The target is a barstar family protein from Streptomycetaceae.

Target sequence: MTHPSPPERLLAVARWDLLPGHPWAGLAATPAGDVRRVAVDGQRCRTKADLLTTWAQALAFPGYFGHNWDAFEECLGDVLHPAGDPDRPSARLLVVVTDADALLADAPGAELTTLLRILDAAAVDHLLAVLFAARDPSATEYRLRAAARAL

Starting minibinder: GYSSGELGDILVGIVFSDDLGKMVADFAAKEGKKLAKASPEDFVKLFSKFADKVIDNYAEKNGLAKGLTPEEREQIRPTLVQFLAFMLAGN

Structure prediction before any mutation:
Amino acid sequence: MTHPSPPERLLAVARWDLLPGHPWAGLAATPAGDVRRVAVDGQRCRTKADLLTTWAQALAFPGYFGHNWDAFEECLGDVLHPAGDPDRPSARLLVVVTDADALLADAPGAELTTLLRILDAAAVDHLLAVLFAARDPSATEYRLRAAARAL
Amino acid sequence: GYSSGELGDILVGIVFSDDLGKMVADFAAKEGKKLAKASPEDFVKLFSKFADKVIDNYAEKNGLAKGLTPEEREQIRPTLVQFLAFMLAGN
Repeated sequence: MTHPSPPERLLAVARWDLLPGHPWAGLAATPAGDVRRVAVDGQRCRTKADLLTTWAQALAFPGYFGHNWDAFEECLGDVLHPAGDPDRPSARLLVVVTDADALLADAPGAELTTLLRILDAAAVDHLLAVLFAARDPSATEYRLRAAARAL
Repeated sequence: GYSSGELGDILVGIVFSDDLGKMVADFAAKEGKKLAKASPEDFVKLFSKFADKVIDNYAEKNGLAKGLTPEEREQIRPTLVQFLAFMLAGN
């Protein structure tokens, strides 16, 4: 069995197999640490601009946030790796996208692909998981996988 | 029974429940050594049993008198297991 692709690995954290052969399996004996749990309303993320504003608010991005994908990726990285404090461990984050049916639903498909690339890159080292909760899970999963294939 | 959307709402409710962090910490403390030695099948069985306890706790606290049917549980259990394993992972 080949390893799942990065977008499928992200979806697998939310929906699929966490068997011992999966990247997460070797960490089961580690004591539970703090995981910041954040809800993001997909209905407030229908366009790129709305998504960037909504996620910035939910994750408490600084006021100088530039509201573009590069700034989003940088600020998300800063949330997961708090700068300037080598005595603090990396932060772990679970983002729950509610009403994920609406996530970038009014945006070109390339924007969803860009979001998934950024989330997948941030998910390395097991610091980020994203749960997509949808009213129509099958249709939403199909759309997410289609966007992921364009990576 | 519950629709797919209502089951999604239940799953989200579980994820944001106030006592979930303590339940995960208690599970890790109690079962950590067993998990470290678990076969793939035993790993899934342990997390599936834990997921059912988490569902039961949520149902009791939130007044879901009948709870979820086995079919309804199966719709959310695989996702819940992944989430619980992520919370336990320590990265």

Structures and outcomes alike are computed predictions, not measurements from an assay.

Q: Does combining G8S and F16M weaken the starting design's predicted binding?

A: No, it is predicted to bind far more strongly. Both mutations sit in helix 1. G8 has no consistent contact, while serine touches target L10 and hydrogen bonds to the backbone of target A134. M16 keeps the phenylalanine's contacts with target R37 and V96 but gives up V38 and A39. The binder shifts, bringing its V15 against target L94 and its F83 against target A12 and A129. A new polar anchor, a more flexible side chain or both may explain the gain. This variant becomes the parent, the design on which further mutations are made.

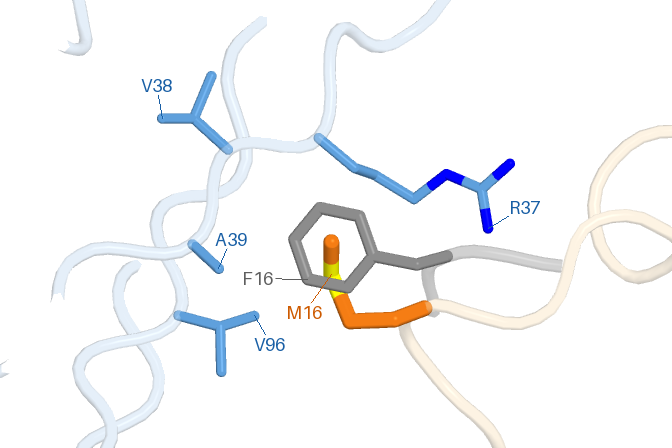
Binder F16M beside target R37, V38, A39 and V96, with the old side chain gray, the new one orange and target residues blue. These views use one predicted model apiece and draw its polar contacts as dashes; the text goes by what most predictions agree on, which may be fewer bonds.

Q: Should we expect the P40V, F83W variant to bind worse than the parent?

A: Yes, far worse, so the parent stays. In helix 3, valine loses the proline's contact with target P20. In helix 4, W83 still meets target L94 and A129 through L131, but loses A12, and the binder shifts. Tryptophan may be too bulky for this hydrophobic patch, though either mutation could be responsible.

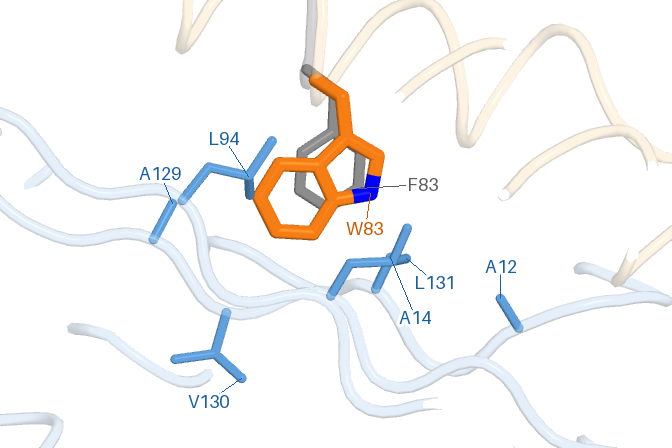
Binder F83W with target A12, A14, L94 and A129 through L131.

Q: Would the predictions prefer F43A with F47I over the parent?

A: Yes, this variant should bind better, and it becomes the parent. Both mutations remove aromatic rings from helix 3. Position 43 loses its contact with target W24, while position 47 goes from no stable contact to grazing target L27. Some packing is lost elsewhere too, so the contacts don't explain the gain.

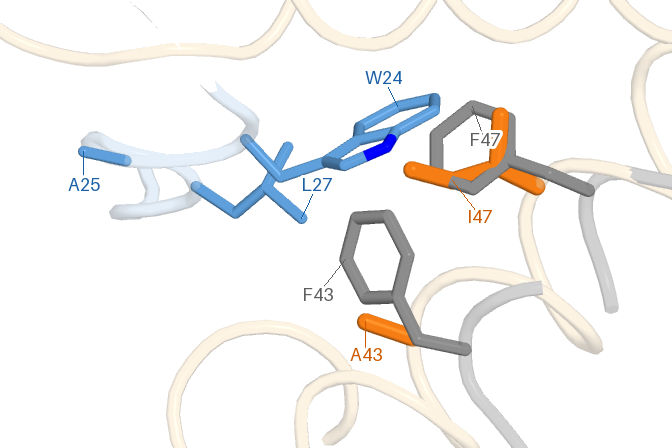
Binder F43A and F47I near target W24, A25 and L27.

Q: True or false: M16D with F86I is predicted to favor binding?

A: False; it fares far worse, and the binder cannot be placed reliably. In the parent, M16 rests against target R37 and V96, while F86 in helix 4 nestles among target V35, R92, L93 and H126 through A129. Putting a charge beside valine and removing a well-surrounded ring could each be costly.

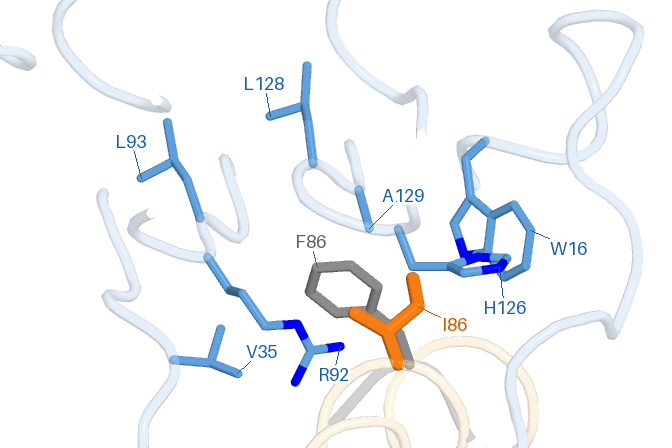
Binder F86I, laid onto the parent's pose, with target W16, V35, R92, L93, H126, L128 and A129.

Q: Do S8L and V12Y make for a weaker predicted binder?

A: Yes, a far weaker one. L8 touches target L10 and A133 but lacks the serine's hydrogen bond to A134. Y12, also in helix 1, keeps the valine's contact with target V96 and adds A39 and T98. Meanwhile, binder S4, L11 and V15 all lose contacts, suggesting that the added bulk disturbs how the helix sits.

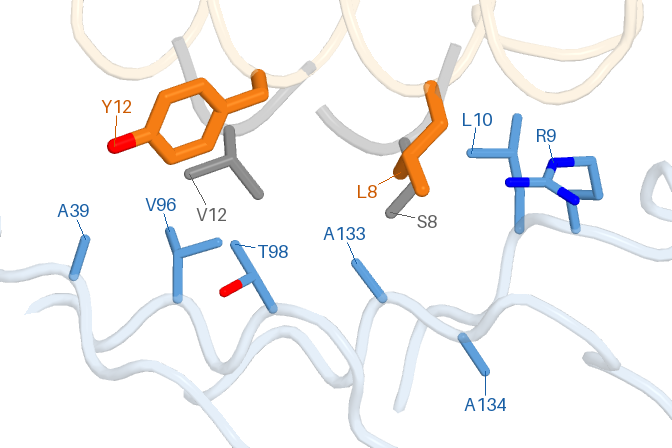
Binder V12Y and S8L with target L10, A39, V96, T98, A133 and A134.

Q: Is the A85E, A89I variant expected to bind worse than the parent?

A: No, about the same, and the parent is kept. E85 in helix 4 lies against target W24, as alanine does. In the following loop, I89 retains the backbone hydrogen bond to target R92 and adds contacts with target W16 and H126, to no evident benefit.

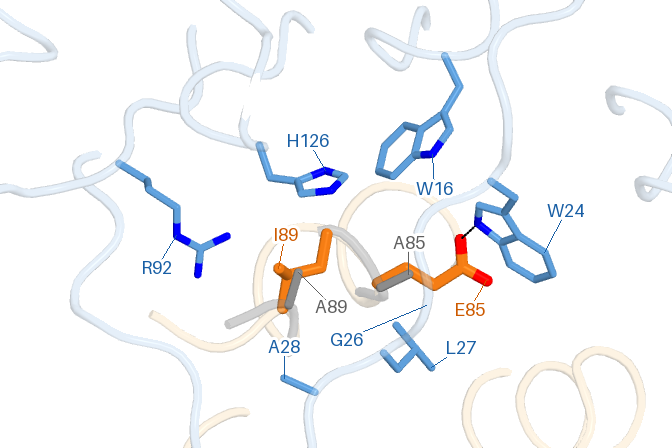
Binder A89I and A85E near target W16, W24, R92 and H126.

Q: Would M16F with A25M be preferred for engaging the target?

A: No, the parent is predicted to bind better. Restoring F16 recovers contacts with target V38 and A39 alongside R37 and V96. Binder position 25, in helix 2, has no lasting contact in either form. Flexible methionine may therefore suit position 16 better than a rigid ring, although an indirect effect of A25M remains possible.

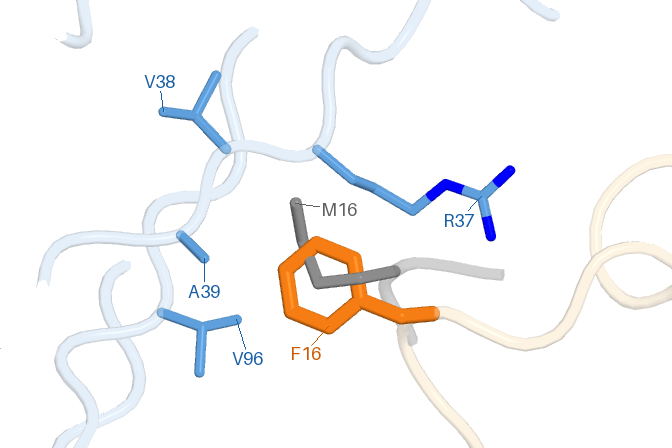
Binder M16F with target R37, V38, A39 and V96.

Q: True or false: L11A with V24F would improve modelled binding?

A: False; it is far worse. Binder L11, in helix 1, contacts the target's L11 and L131, whereas alanine only brushes target L10. Binder position 24, in helix 2, makes no firm contact before or after. Binder F83 also loses target A129 through L131, so the leucine may help support the neighboring hydrophobic packing.

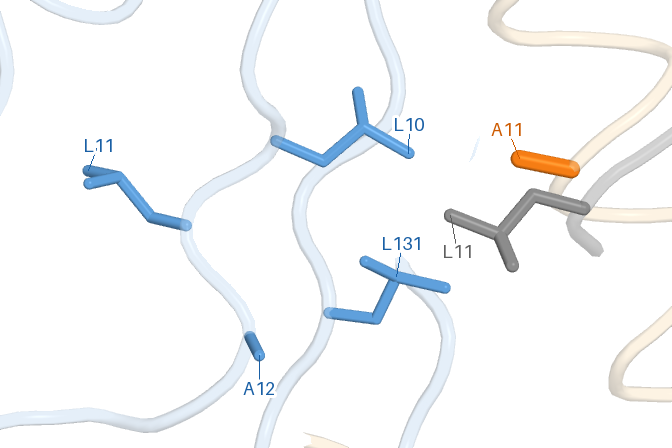
Binder L11A beside the target's L10, L11, A12 and L131.

Q: Does pairing L11H with V15F weaken predicted binding?

A: Yes, it does. The more polar histidine loses the leucine's contacts with target L11 and L131. F15 does what valine does, meeting target L94 and L131 and making a backbone hydrogen bond to target R37. That points toward position 11 as the cause, without isolating it.

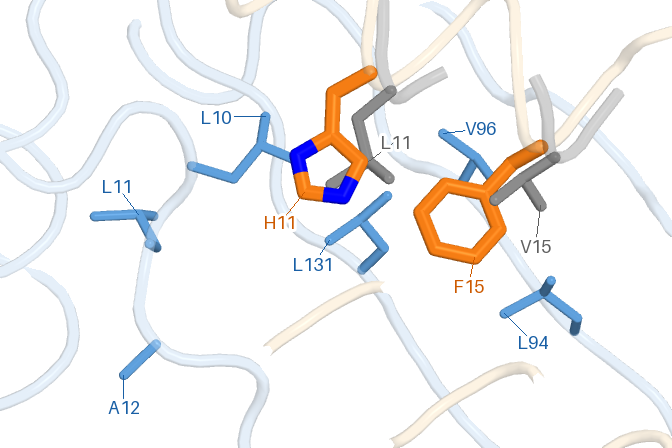
Binder V15F and L11H with target L10, L11, A12, L94, V96 and L131.

Q: Should the V12W, F86I variant bind worse than the parent?

A: Yes, the prediction is far worse, with no dependable binding arrangement. A large ring replaces the compact V12 against target V96, and the aromatic side chain beside target V35, L93 and L128 is gone. Both variants containing F86I have lost their footing, which suggests the phenylalanine matters, but each carries another plausible culprit.

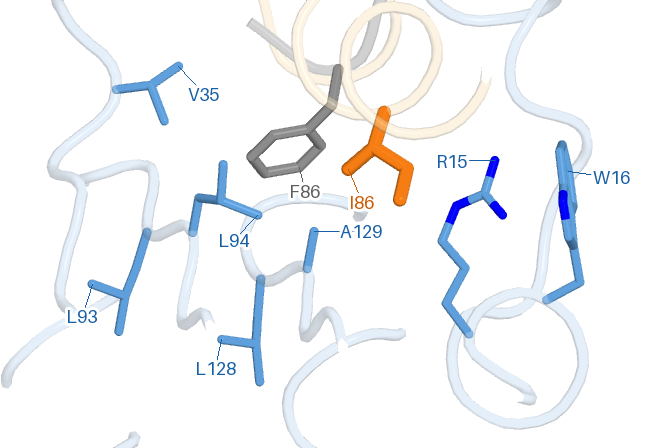
Binder F86I with target W16, V35, L93, L94, L128 and A129.

Q: Would the predictions choose L11F with A36F over the parent?

A: No, the parent should bind better. F11 keeps target L131 but loses target L11. In helix 2, A36 only skims target L27 and A29, while F36 settles against target A25 and A28. The binder moves and its V15 leaves target L94, perhaps the price of accommodating the new rings.

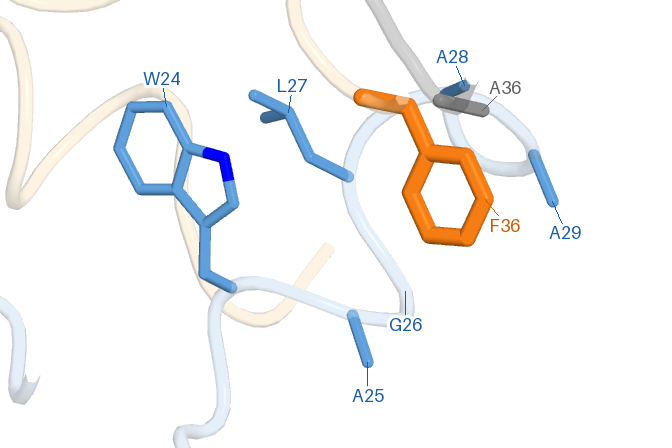
Binder A36F beside target W24 through A29.

Q: True or false: D9E with Q75H would favor binding?

A: False; predicted binding is essentially unchanged, and neither mutation is kept. Position 9 in helix 1 remains acidic and without a regular partner. In helix 4, Q75 lies against target E8 and L10, while histidine just grazes target R9 and L10, suggesting that this packing contributes little.

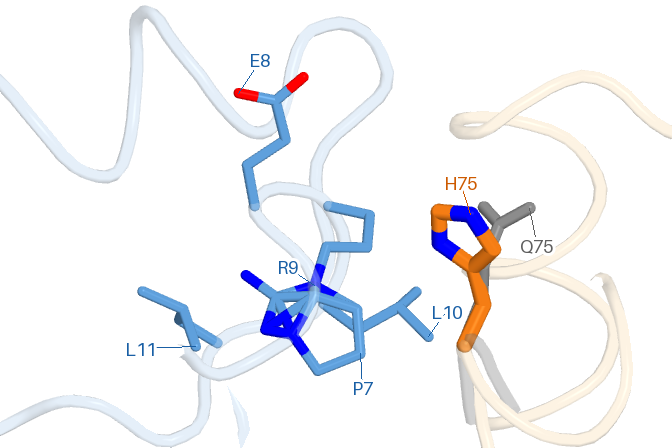
Binder Q75H beside target P7 through L11.

Q: Is the binder predicted to be weaker with S8K and Q75K?

A: Yes, weaker. K8 reaches target A133, A134 and R135 but lacks the serine's hydrogen bond, and K75 loses the contacts with target E8 and L10. Binder S4 also leaves target P137. As with S8L, the missing hydrogen bond may matter, and a positive charge near target R135 could add to the cost.

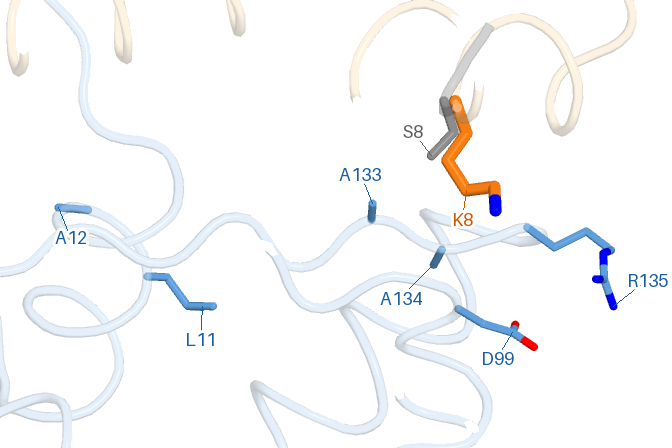
Binder S8K with target D99, A133, A134 and R135.

Q: Should we expect D9Y with G21P to bind worse than the parent?

A: No, it is predicted to bind better, and it becomes the parent. Where D9 has no stable partner, tyrosine lies against target T98, A133 and A134 and hydrogen bonds to the backbone of target D99. In helix 2, P21 turns a glancing contact with target R37 into packing. Binder S8 also gains target A133, and binder Q82 gains target W16. Tyrosine's ring and hydroxyl seem well suited here, though proline may share the credit.

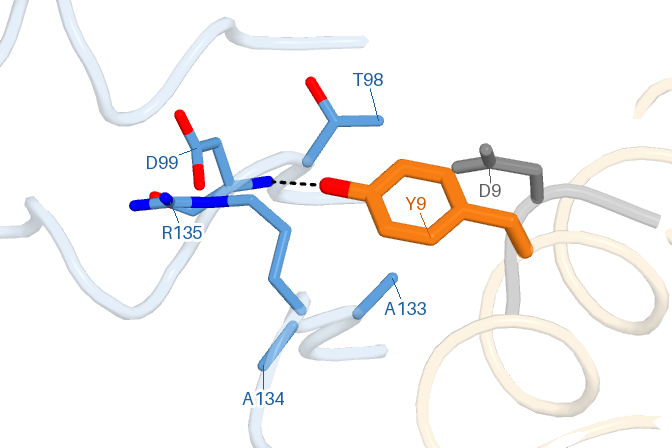
Binder D9Y with target T98, D99, A133, A134 and R135.

Q: Would A36W with I47V be preferred over this parent?

A: No, neither design is predicted to bind better. W36 rests on target A25, replacing the alanine's faint contacts with target W24, A25 and L27. I47 meets target W24 in this parent, and the shorter valine loses that contact. The changes may be unimportant or may offset each other, and the parent stays.

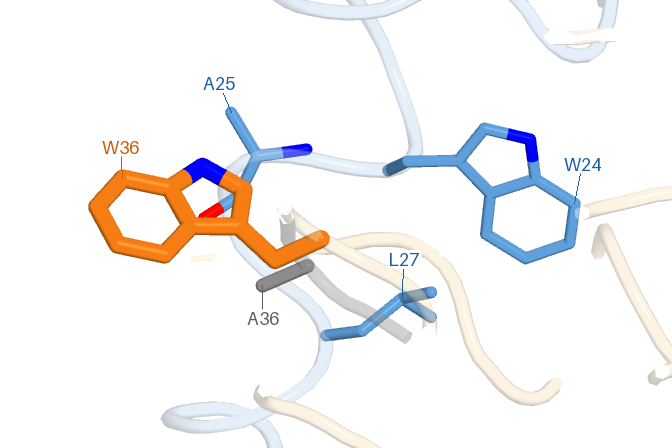
Binder A36W near target W24, A25 and L27.

Q: True or false: A85F with A89Q would strengthen predicted binding?

A: False; it stays about level. F85 extends beyond the alanine's contact with target W24 to reach target W16, L18, H22 and L27, while Q89 preserves the backbone hydrogen bond to target R92. Touching more of the target does not necessarily improve a design.

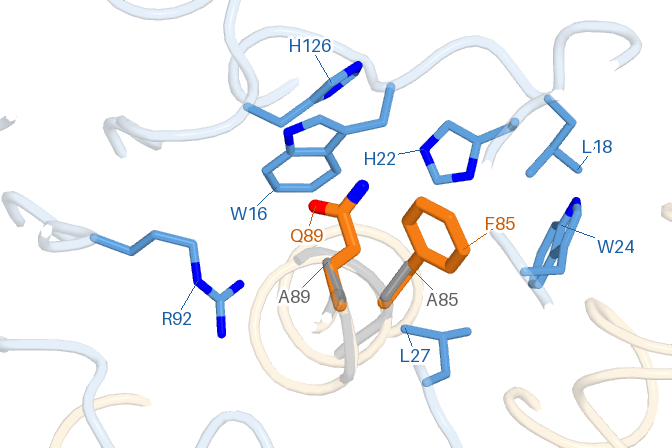
Binder A85F and A89Q with target W16, L18, H22, W24, L27 and R92.

Q: Do A85Q and A89G weaken modelled binding?

A: Not weaker, just about equivalent. Q85 keeps target W24 and adds target W16 and L18. G89 loses the backbone hydrogen bond to target R92 and only brushes that residue and target W16 and A28. Even this hydrogen bond appears dispensable, at least alongside Q85.

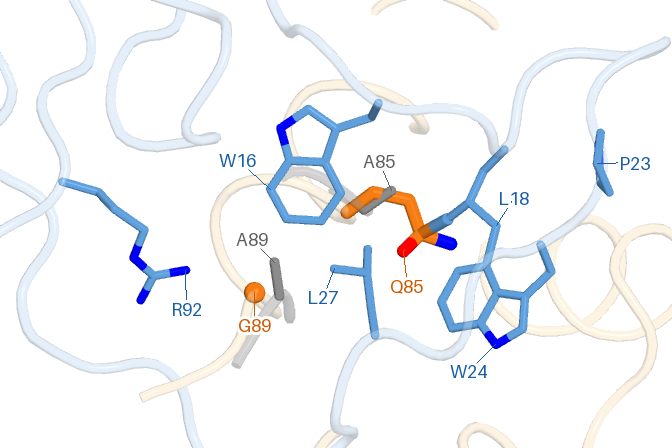
Binder A85Q and A89G with target W16, L18, W24 and R92.

Q: Is the Y9I, V12L variant expected to bind worse than the parent?

A: Yes, far worse. Isoleucine loses the tyrosine's packing against target T98, A133 and A134, along with its hydrogen bond to D99. L12 keeps target V96 and adds T98, but binder S8 loses target A133 and binder F83 loses target A12. Removing tyrosine probably hurts, and extra bulk at position 12 may compound it.

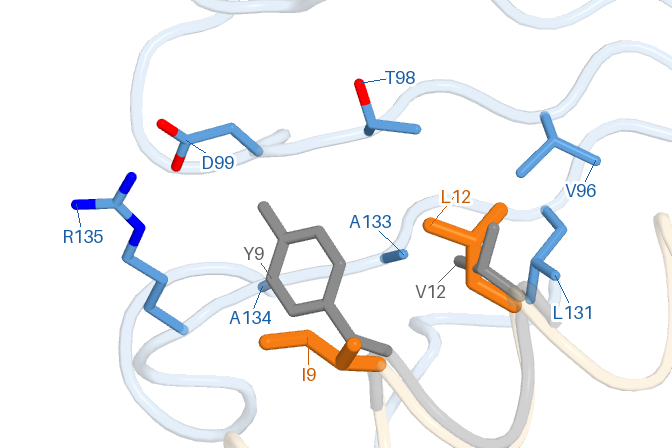
Binder V12L and Y9I with target V96, T98, D99, A133 and A134.

The best design overall carries G8S, D9Y, F16M, G21P, F43A and F47I. It is predicted to bind far better than the starting design, with a confidently modelled interface.

Final sequence: GYSSGELSYILVGIVMSDDLPKMVADFAAKEGKKLAKASPEDAVKLISKFADKVIDNYAEKNGLAKGLTPEEREQIRPTLVQFLAFMLAGN

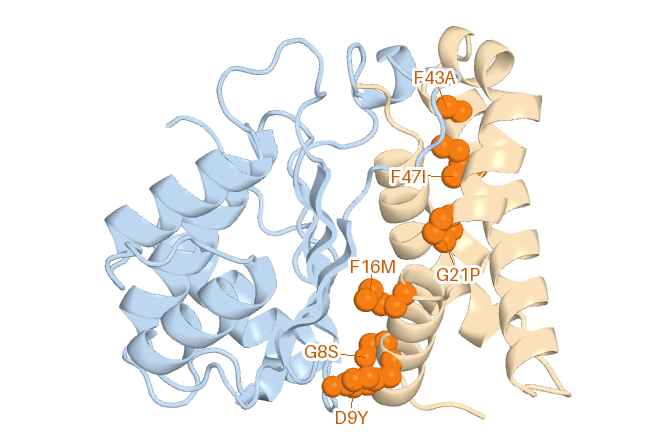
The final complex, with the target pale blue, the binder pale orange and side chains that differ from the start as orange spheres.

The predictions favor a binder that covers the target's hydrophobic strands with helices 1 and 4 and adds hydrogen bonds to nearby loops. Because the mutations come in pairs, preferences at single positions are inferences.

In helix 1, the favored residues are a small serine at 8 and a tyrosine at 9, which bond to the backbone of target A134 and D99. Aliphatic side chains follow: binder L11 against target L131, a compact V12 against target V96, and V15 against target L94. The binder's flexible M16 and nearby P21 meet target R37, which also forms backbone hydrogen bonds with binder V15 and S17. In helix 4, phenylalanine is favored at both 83 and 86, against the target strands around L94 and A129.

Binder positions 85 and 89 tolerate varied side chains, and helix 3 fares better with the rings at 43 and 47 removed together. The predictions argue against enlarging binder positions 8, 12 or 83, replacing L11, Y9 or F86, and putting an acid at 16. On this target, they favor a close fit over added bulk.